Biochemist: The target is an S1 motif domain-containing protein from unclassified Bacteroidota: MEIEEGSEYFFTVEKIINLAGTEYFVLLAEFDKKYLIPSINYIEYKIKTGDKIKCKVDKINCNGKVFLEPDCPIYSVGDNDVFTLQEKEERITHKTYNECMVIKAVSNKTNRGIVLITEKLQQCLQGEKWLCEIQKIKKGEMYLKPISKV

The starting minibinder is: NEYDKLSKKEKRIVRYLAEELAEGRLKDQEHVFERLVQYLEDEKEVERLSDIIMEQAKELIAAQ

The two are predicted to dock like this:
């Protein structure tokens, strides 16, 4: 069976292993293949050995490595919630290899909110509370669109 | 030599994956880990064979 980008499949969390200082979930597909995902990205999901989880195939790279994104039990894309903006953080984007700034954000449900900074959002945002929409969830992070200040 | 001490099954796995690395079909050690967990249950063995595989691949690349 050929795994496809953008498709979803069910996996059993077979075990948790540590390899070269990184902790991984070992995910067993119904088609009898195993995959590794770093467990640190999904601490808030409270995934445990024996769980059956649905994952989206986020990407298959040019060397055939499969990147899986577990369904988020905390938020769905399109959900609204109030986030408190935190510190700014510099990141390198994979698409452009350019540095960009993000604003970290937290809610009552997660510490892993991310707001991409536009020019209009650069001033004095730390500590502000904003109603946000979940735009996408990637590597266990909630990418947010700020809607209105609360 | 760590390769010479391997079992027959282990030698087959190491040769195969080292060739995959040398030919560019595997990129890095994380990708090797993911391939090794198909065959091995013990994480200590995954790490041990992974290290041998990385060394064998370096030798194959150097011989090109």

Structural biologist: Every structure and every effect on binding here is computed, not measured.

Biochemist: How would binding shift if the binder took on Q29R?

Structural biologist: It would probably weaken sharply. Q29, in the binder's second helix, has no steady target contact, yet with arginine the complex cannot be placed reliably. The contacts don't explain why, and the starting design remains the current lead.

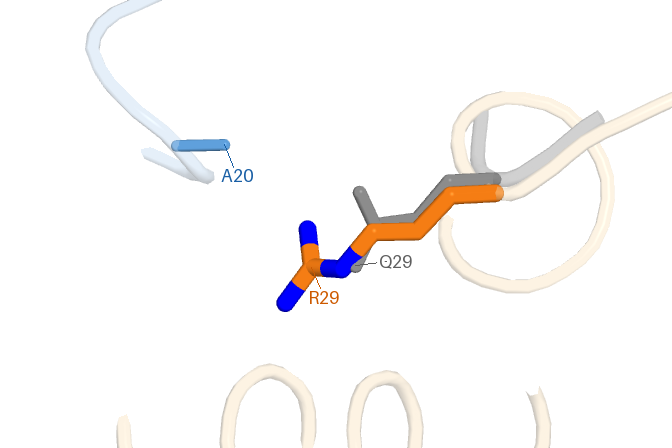
Q29R overlaid on the earlier pose near target A20, with the old side chain gray, the new one orange and target residues blue. Each close-up shows one of several predicted models, with close polar atoms joined by dashes; some don't hold up in repeat predictions, and the text doesn't count them.

Biochemist: Is the Q38H variant a stronger or weaker binder than the current lead?

Structural biologist: Much weaker, by prediction. Q38, also in helix 2, lies against target K34 and hydrogen-bonds to its backbone. Histidine leaves no dependable pose, perhaps because its rigid ring cannot offer that bond at the same angle.

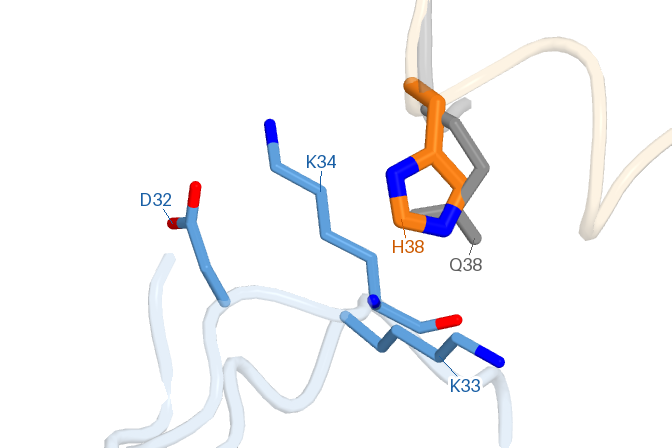
Q38H beside target D32, K33 and K34.

Biochemist: My claim is that E41D with E43T binds better than the current lead. Do you agree?

Structural biologist: Yes, it is predicted to, and it takes the lead. In the binder's loop, D41 keeps the backbone hydrogen bond to target K15 and the salt bridges to target K15 and K34, while no longer sitting near the like-charged target E14. In helix 3, T43 adds target L19 to an existing contact with target I17. This round alone cannot apportion the credit.

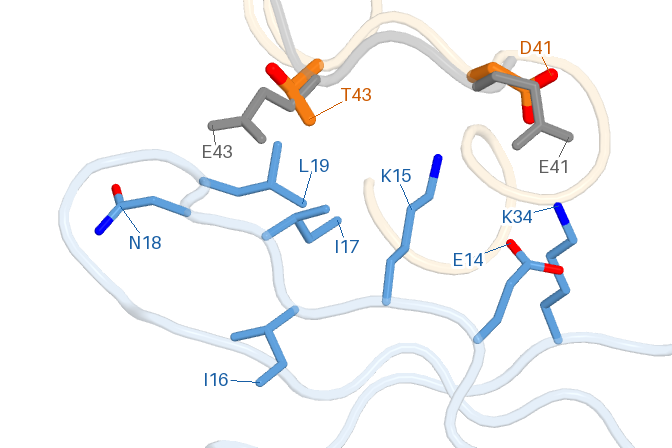
E41D and E43T among target E14, K15, I17, L19 and K34.

Biochemist: What would reverting with T43E do to binding?

Structural biologist: Probably very little, so T43 stays. Glutamate keeps target I17 and trades target L19 for a hydrogen bond to the backbone of target N18. That points to E41D as the source of the earlier gain. Relief of charge repulsion is a doubtful explanation, though, since binder D41 is near target E14 here at no evident cost.

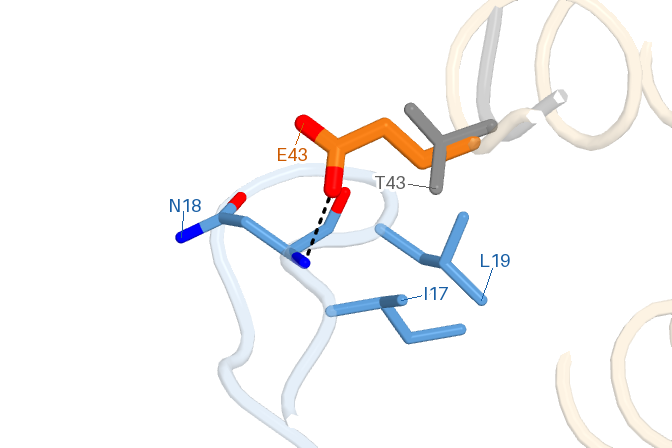
T43E beside target I17, N18 and L19.

Biochemist: Does V37T make a stronger or weaker binder?

Structural biologist: A far weaker one in the prediction. V37, in helix 2, rests on target L36, and threonine gives no trustworthy pose. The two side chains are similar in shape, so I infer that a hydroxyl is poorly tolerated against this greasy patch.

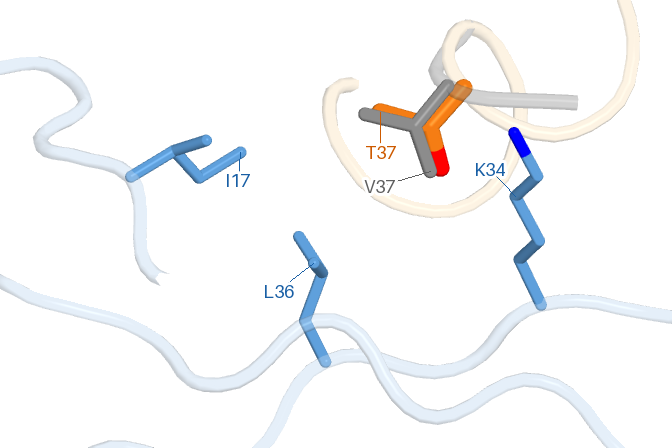
V37T overlaid on the earlier pose near target I17, K34 and L36.

Biochemist: Suppose I say E30Q improves on the current lead.

Structural biologist: I disagree; it is predicted to bind worse. E30, in helix 2, lies against target Y24, hydrogen-bonds to it and forms a salt bridge with target K65. Glutamine keeps only the packing, and the lost polar links plausibly matter in this pose. Binder F33 also gains target Y24, while binder K27 loses target N63.

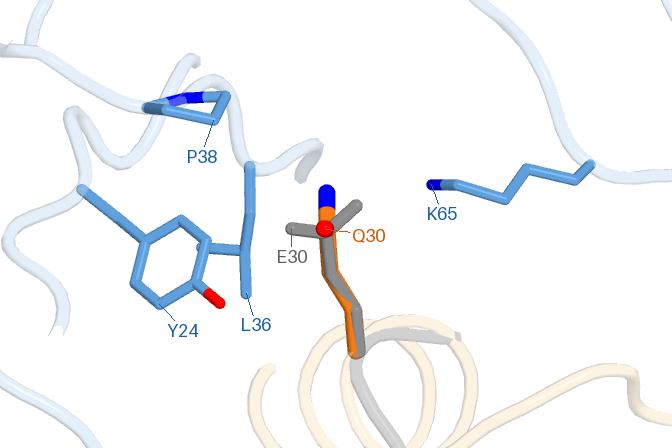
E30Q beside target Y24, L36 and K65.

Biochemist: How would binding respond to E34P together with D41N?

Structural biologist: It would likely fall steeply, with no reliable pose. Binder E34 lies against target Y35 and L36, hydrogen-bonds to the L36 backbone and pairs with target K65. Proline could disrupt those contacts and bend helix 2, while asparagine removes the charge behind D41's salt bridges. Either swap could be responsible.

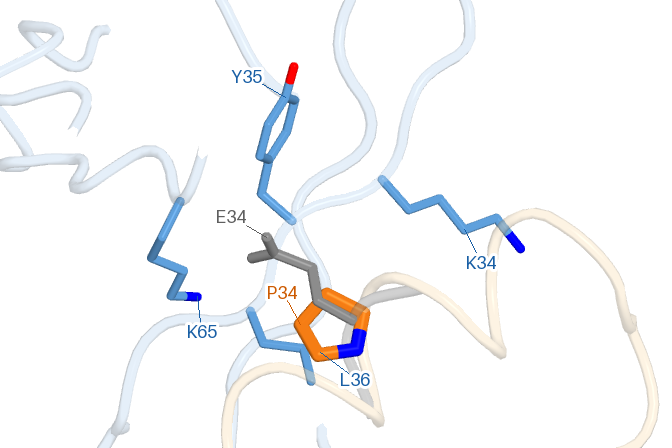
E34P overlaid on the earlier pose near target K34, Y35, L36 and K65.

Biochemist: Is E47Q stronger or weaker than the current lead?

Structural biologist: Neither; it is modelled as about on par and is not kept. This helix 3 position loses its contact with target L19 but still hydrogen-bonds to the backbone of target A20, which needs no charge. Binder D41 also loses its salt bridge to target K15.

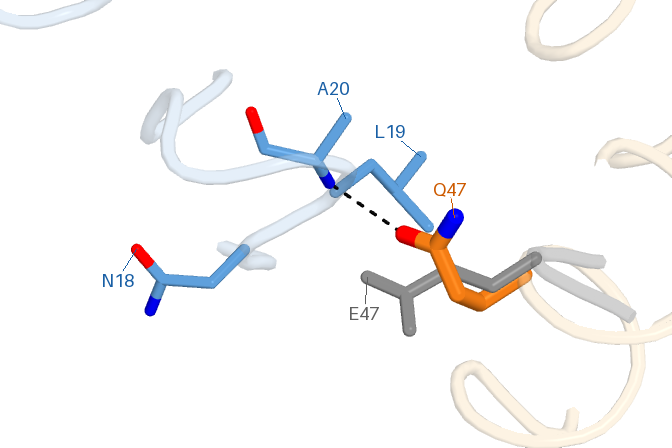
E47Q beside target N18, L19 and A20.

Biochemist: I claim Q38E is a better binder. Agree or disagree?

Structural biologist: Disagree; the prediction is about equal, so the lead stands. Glutamate is nearly the same shape as glutamine and keeps both the packing and the backbone hydrogen bond at target K34. Nearby lysines might seem to invite an acid, but it gains no salt bridge.

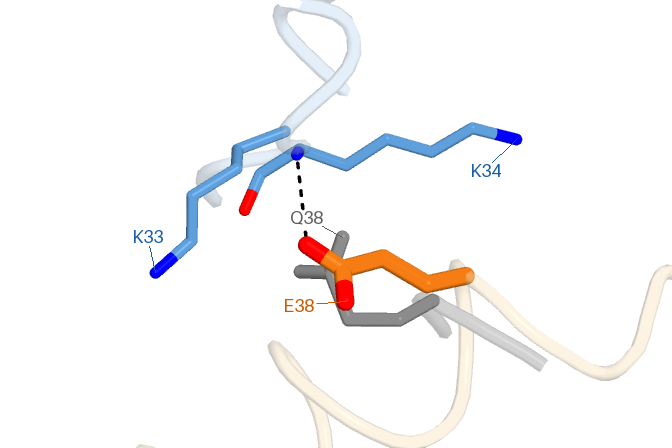
Q38E beside target K33 and K34.

Biochemist: How would binding shift with E30L?

Structural biologist: It would probably weaken greatly. Leucine touches target Y24, L36 and K65, but gives up the hydrogen bond and salt bridge, and binder D41 ends up near target E14. The added nonpolar contact apparently does not make up for this.

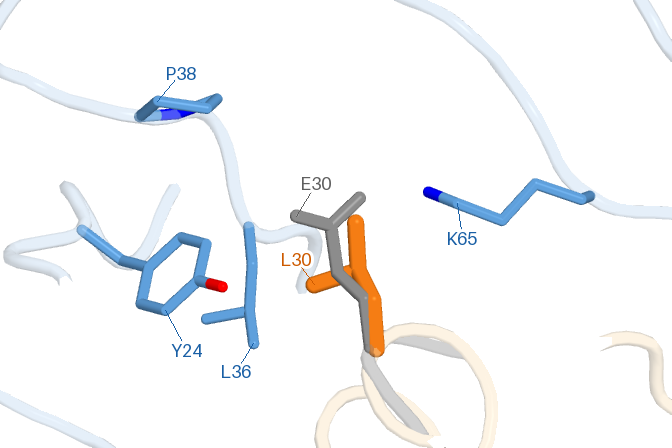
E30L beside target Y24, L36 and K65.

Biochemist: And is E30F stronger or weaker than the current lead?

Structural biologist: Far weaker, as computed. The ring meets the same target residues as leucine and likewise lacks the polar links. Binder K27 loses target N63, binder T43 loses target I17, and binder D41 loses its salt bridge to target K15, suggesting that bulk here unsettles the wider interface.

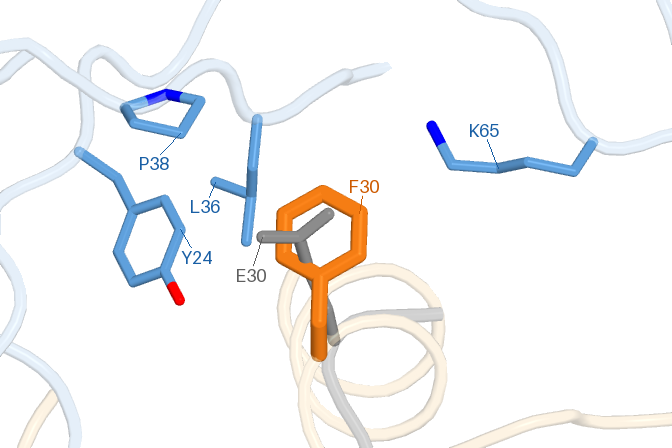
E30F beside target Y24, L36 and K65.

Biochemist: Would you agree that F33Y with E34G beats the current lead?

Structural biologist: No, it is expected to bind worse. F33, in helix 2, covers target L19 and A20, whereas tyrosine keeps only L19. Glycine merely grazes target K34 and L36, giving up E34's hydrogen bond and salt bridge, although binder D28 now pairs with target K65. Both swaps shed contacts, so I cannot blame just one.

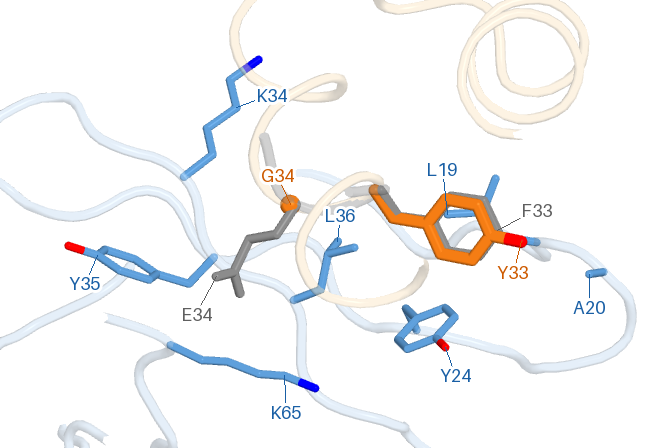
F33Y and E34G among target L19, A20, K34, L36 and K65.

Biochemist: What would F33L alone do to binding?

Structural biologist: It would likely weaken it a great deal. Leucine holds target L19 but loses A20, and binder T43 comes off target I17. Being hydrophobic seems insufficient here; phenylalanine's particular shape may be what spans the patch.

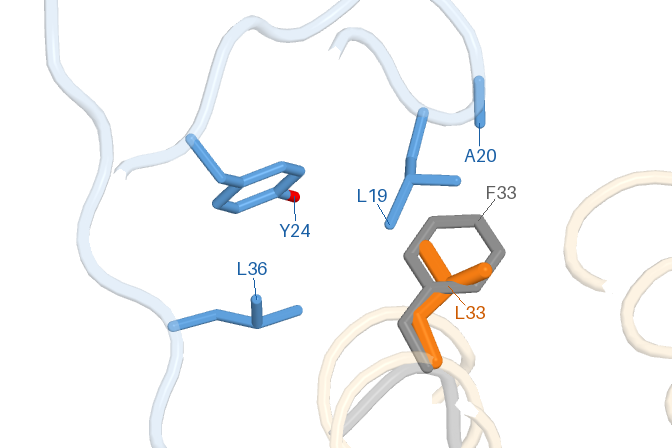
F33L beside target L19, A20, Y24 and L36.

Biochemist: Is R25L with V46R stronger or weaker?

Structural biologist: Much weaker by prediction, with no dependable placement. R25, in a binder loop, only brushes target N63, while V46 in helix 3 sits on target L19. A long, charged arginine against that leucine is a plausible problem, but the swaps are not separated.

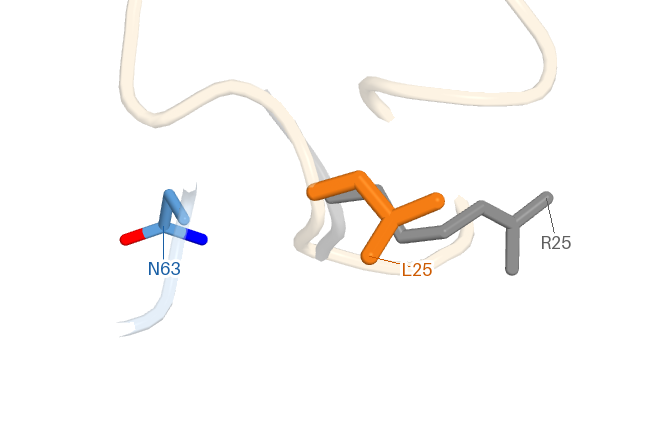
R25L overlaid on the earlier pose near target N63.

Biochemist: My claim is that Q38N binds better than the current lead.

Structural biologist: Agreed, it is predicted to, and it becomes the current lead. Asparagine, one carbon shorter, keeps the packing and backbone hydrogen bond at target K34. It may make that bond with less flexibility to give up. The contacts alone don't explain the gain, as binder D41 loses its salt bridge to target K15 and binder T43 loses target I17.

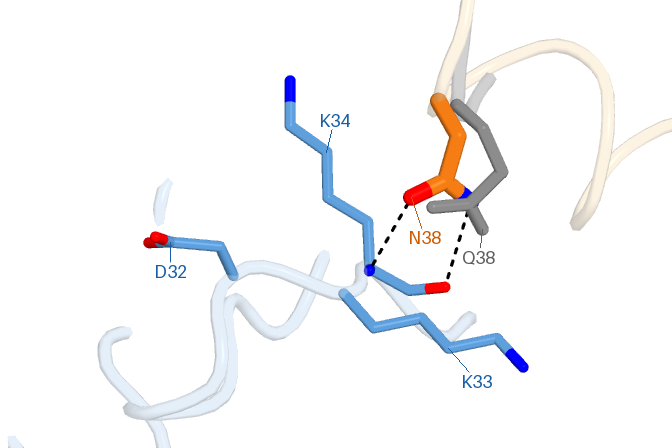
Q38N beside target D32, K33 and K34.

Biochemist: How would binding change with E34D and D41Y?

Structural biologist: It would probably drop sharply, and no credible pose emerges. Aspartate may be too short to reach the backbone of target L36 as E34 does. Tyrosine at 41 is bulky and cannot keep the salt bridge to target K34. Their separate costs are unknown.

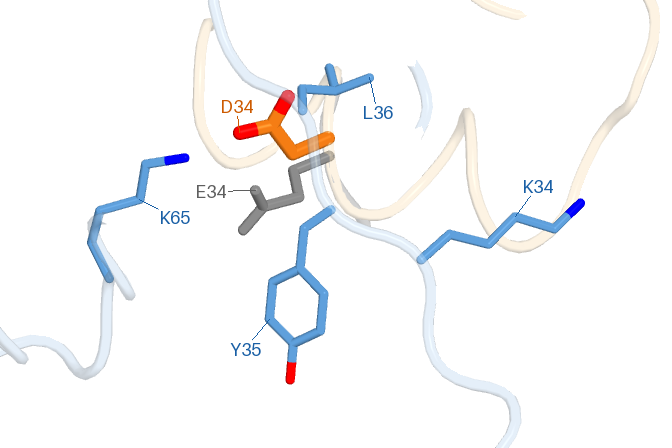
E34D overlaid on the earlier pose near target K34, Y35, L36 and K65.

Biochemist: Is E30P stronger or weaker than the current lead?

Structural biologist: Stronger in the prediction, so it takes over. Proline still touches target Y24 without the hydrogen bond, and the pose shifts. Binder D28 gains a salt bridge to target K65 as binder E34 loses its own. Binder H31 now hydrogen-bonds to the backbone of target V66 and lies against target F67, while binder T43 and V46 leave target L19.

Proline is often tolerated near the start of a helix. I infer that its compact ring permits a new seating that glutamine, leucine and phenylalanine do not, though those were tried before Q38N.

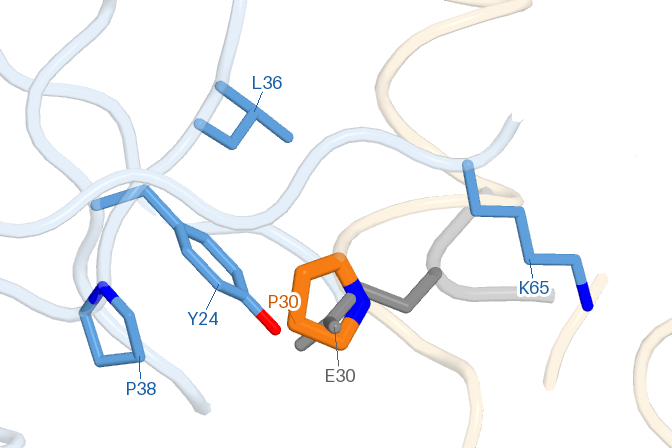
E30P beside target Y24, L36 and K65.

Biochemist: In this setting, I claim T43E makes a better binder.

Structural biologist: I disagree; it is computed to be about equal, and T43 stays. Glutamate keeps target I17 but loses threonine's hydrogen bond to target K15. Binder Q29 gains a hydrogen bond to target Y24 and binder V46 regains target L19, while binder D41 and E47 each lose a backbone hydrogen bond. The changes may roughly cancel.

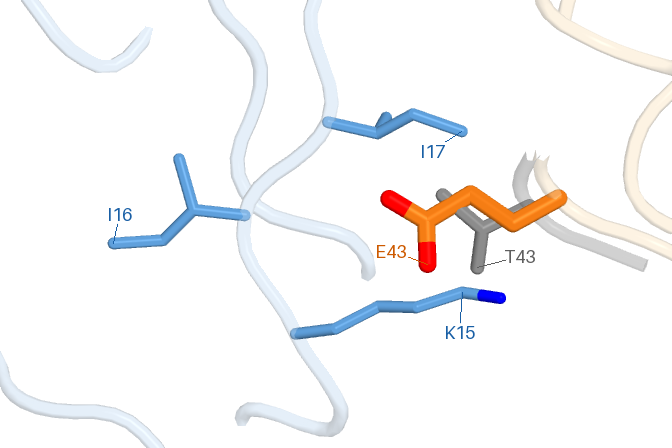
T43E beside target K15, I16 and I17.

Biochemist: How would binding shift with D28W and F33V?

Structural biologist: It would likely weaken severely, leaving no reliable pose. Tryptophan cannot keep binder D28's salt bridge to target K65, and valine is probably too small to cover target L19 and A20. Either loss could matter.

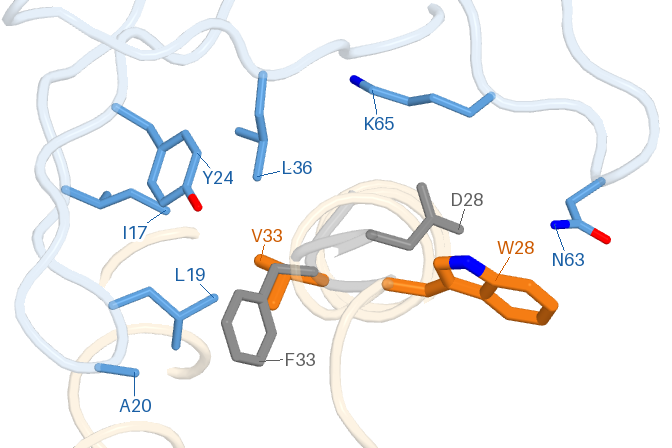
D28W and F33V overlaid on the earlier pose near target L19, A20 and K65.

Biochemist: Which design comes out best overall?

Structural biologist: The one carrying E30P, Q38N, E41D and E43T. It is predicted to bind far better than the start, with a confidently modelled interface: NEYDKLSKKEKRIVRYLAEELAEGRLKDQPHVFERLVNYLDDTKEVERLSDIIMEQAKELIAAQ

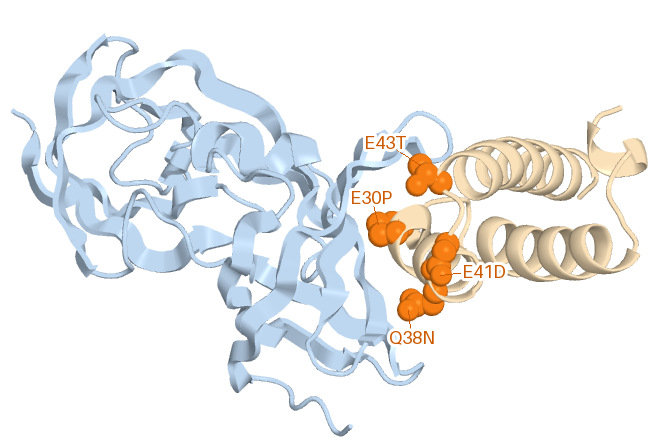
The final complex, with the target pale blue, the binder pale orange and side chains that differ from the start as orange spheres.

Biochemist: What does this target want from a binder?

Structural biologist: The predictions favor a nonpolar center on helix 2, with phenylalanine at 33 over target L19 and A20, and valine at 37 against target V26, K34 and L36. Around it they favor hydrogen bonds to the target's backbone, from binder H31 to target V66, binder E34 to target L36, and a short amide at 38 to target K34. Binder aspartates at 28 and 41 pair with target K65 and K34, and proline at 30 sits against target Y24.

Helix 3 covers target I17 through A20 using binder T43, V46, E47, S50 and M54, with some latitude seen at 43 and 47. The predictions disfavor arginine at 29, glutamine or large hydrophobes at 30, leucine at 33, threonine at 37 and histidine at 38. Replacing binder D28, E34, D41 or V46 in the final design also looks risky, though that evidence comes only from paired swaps.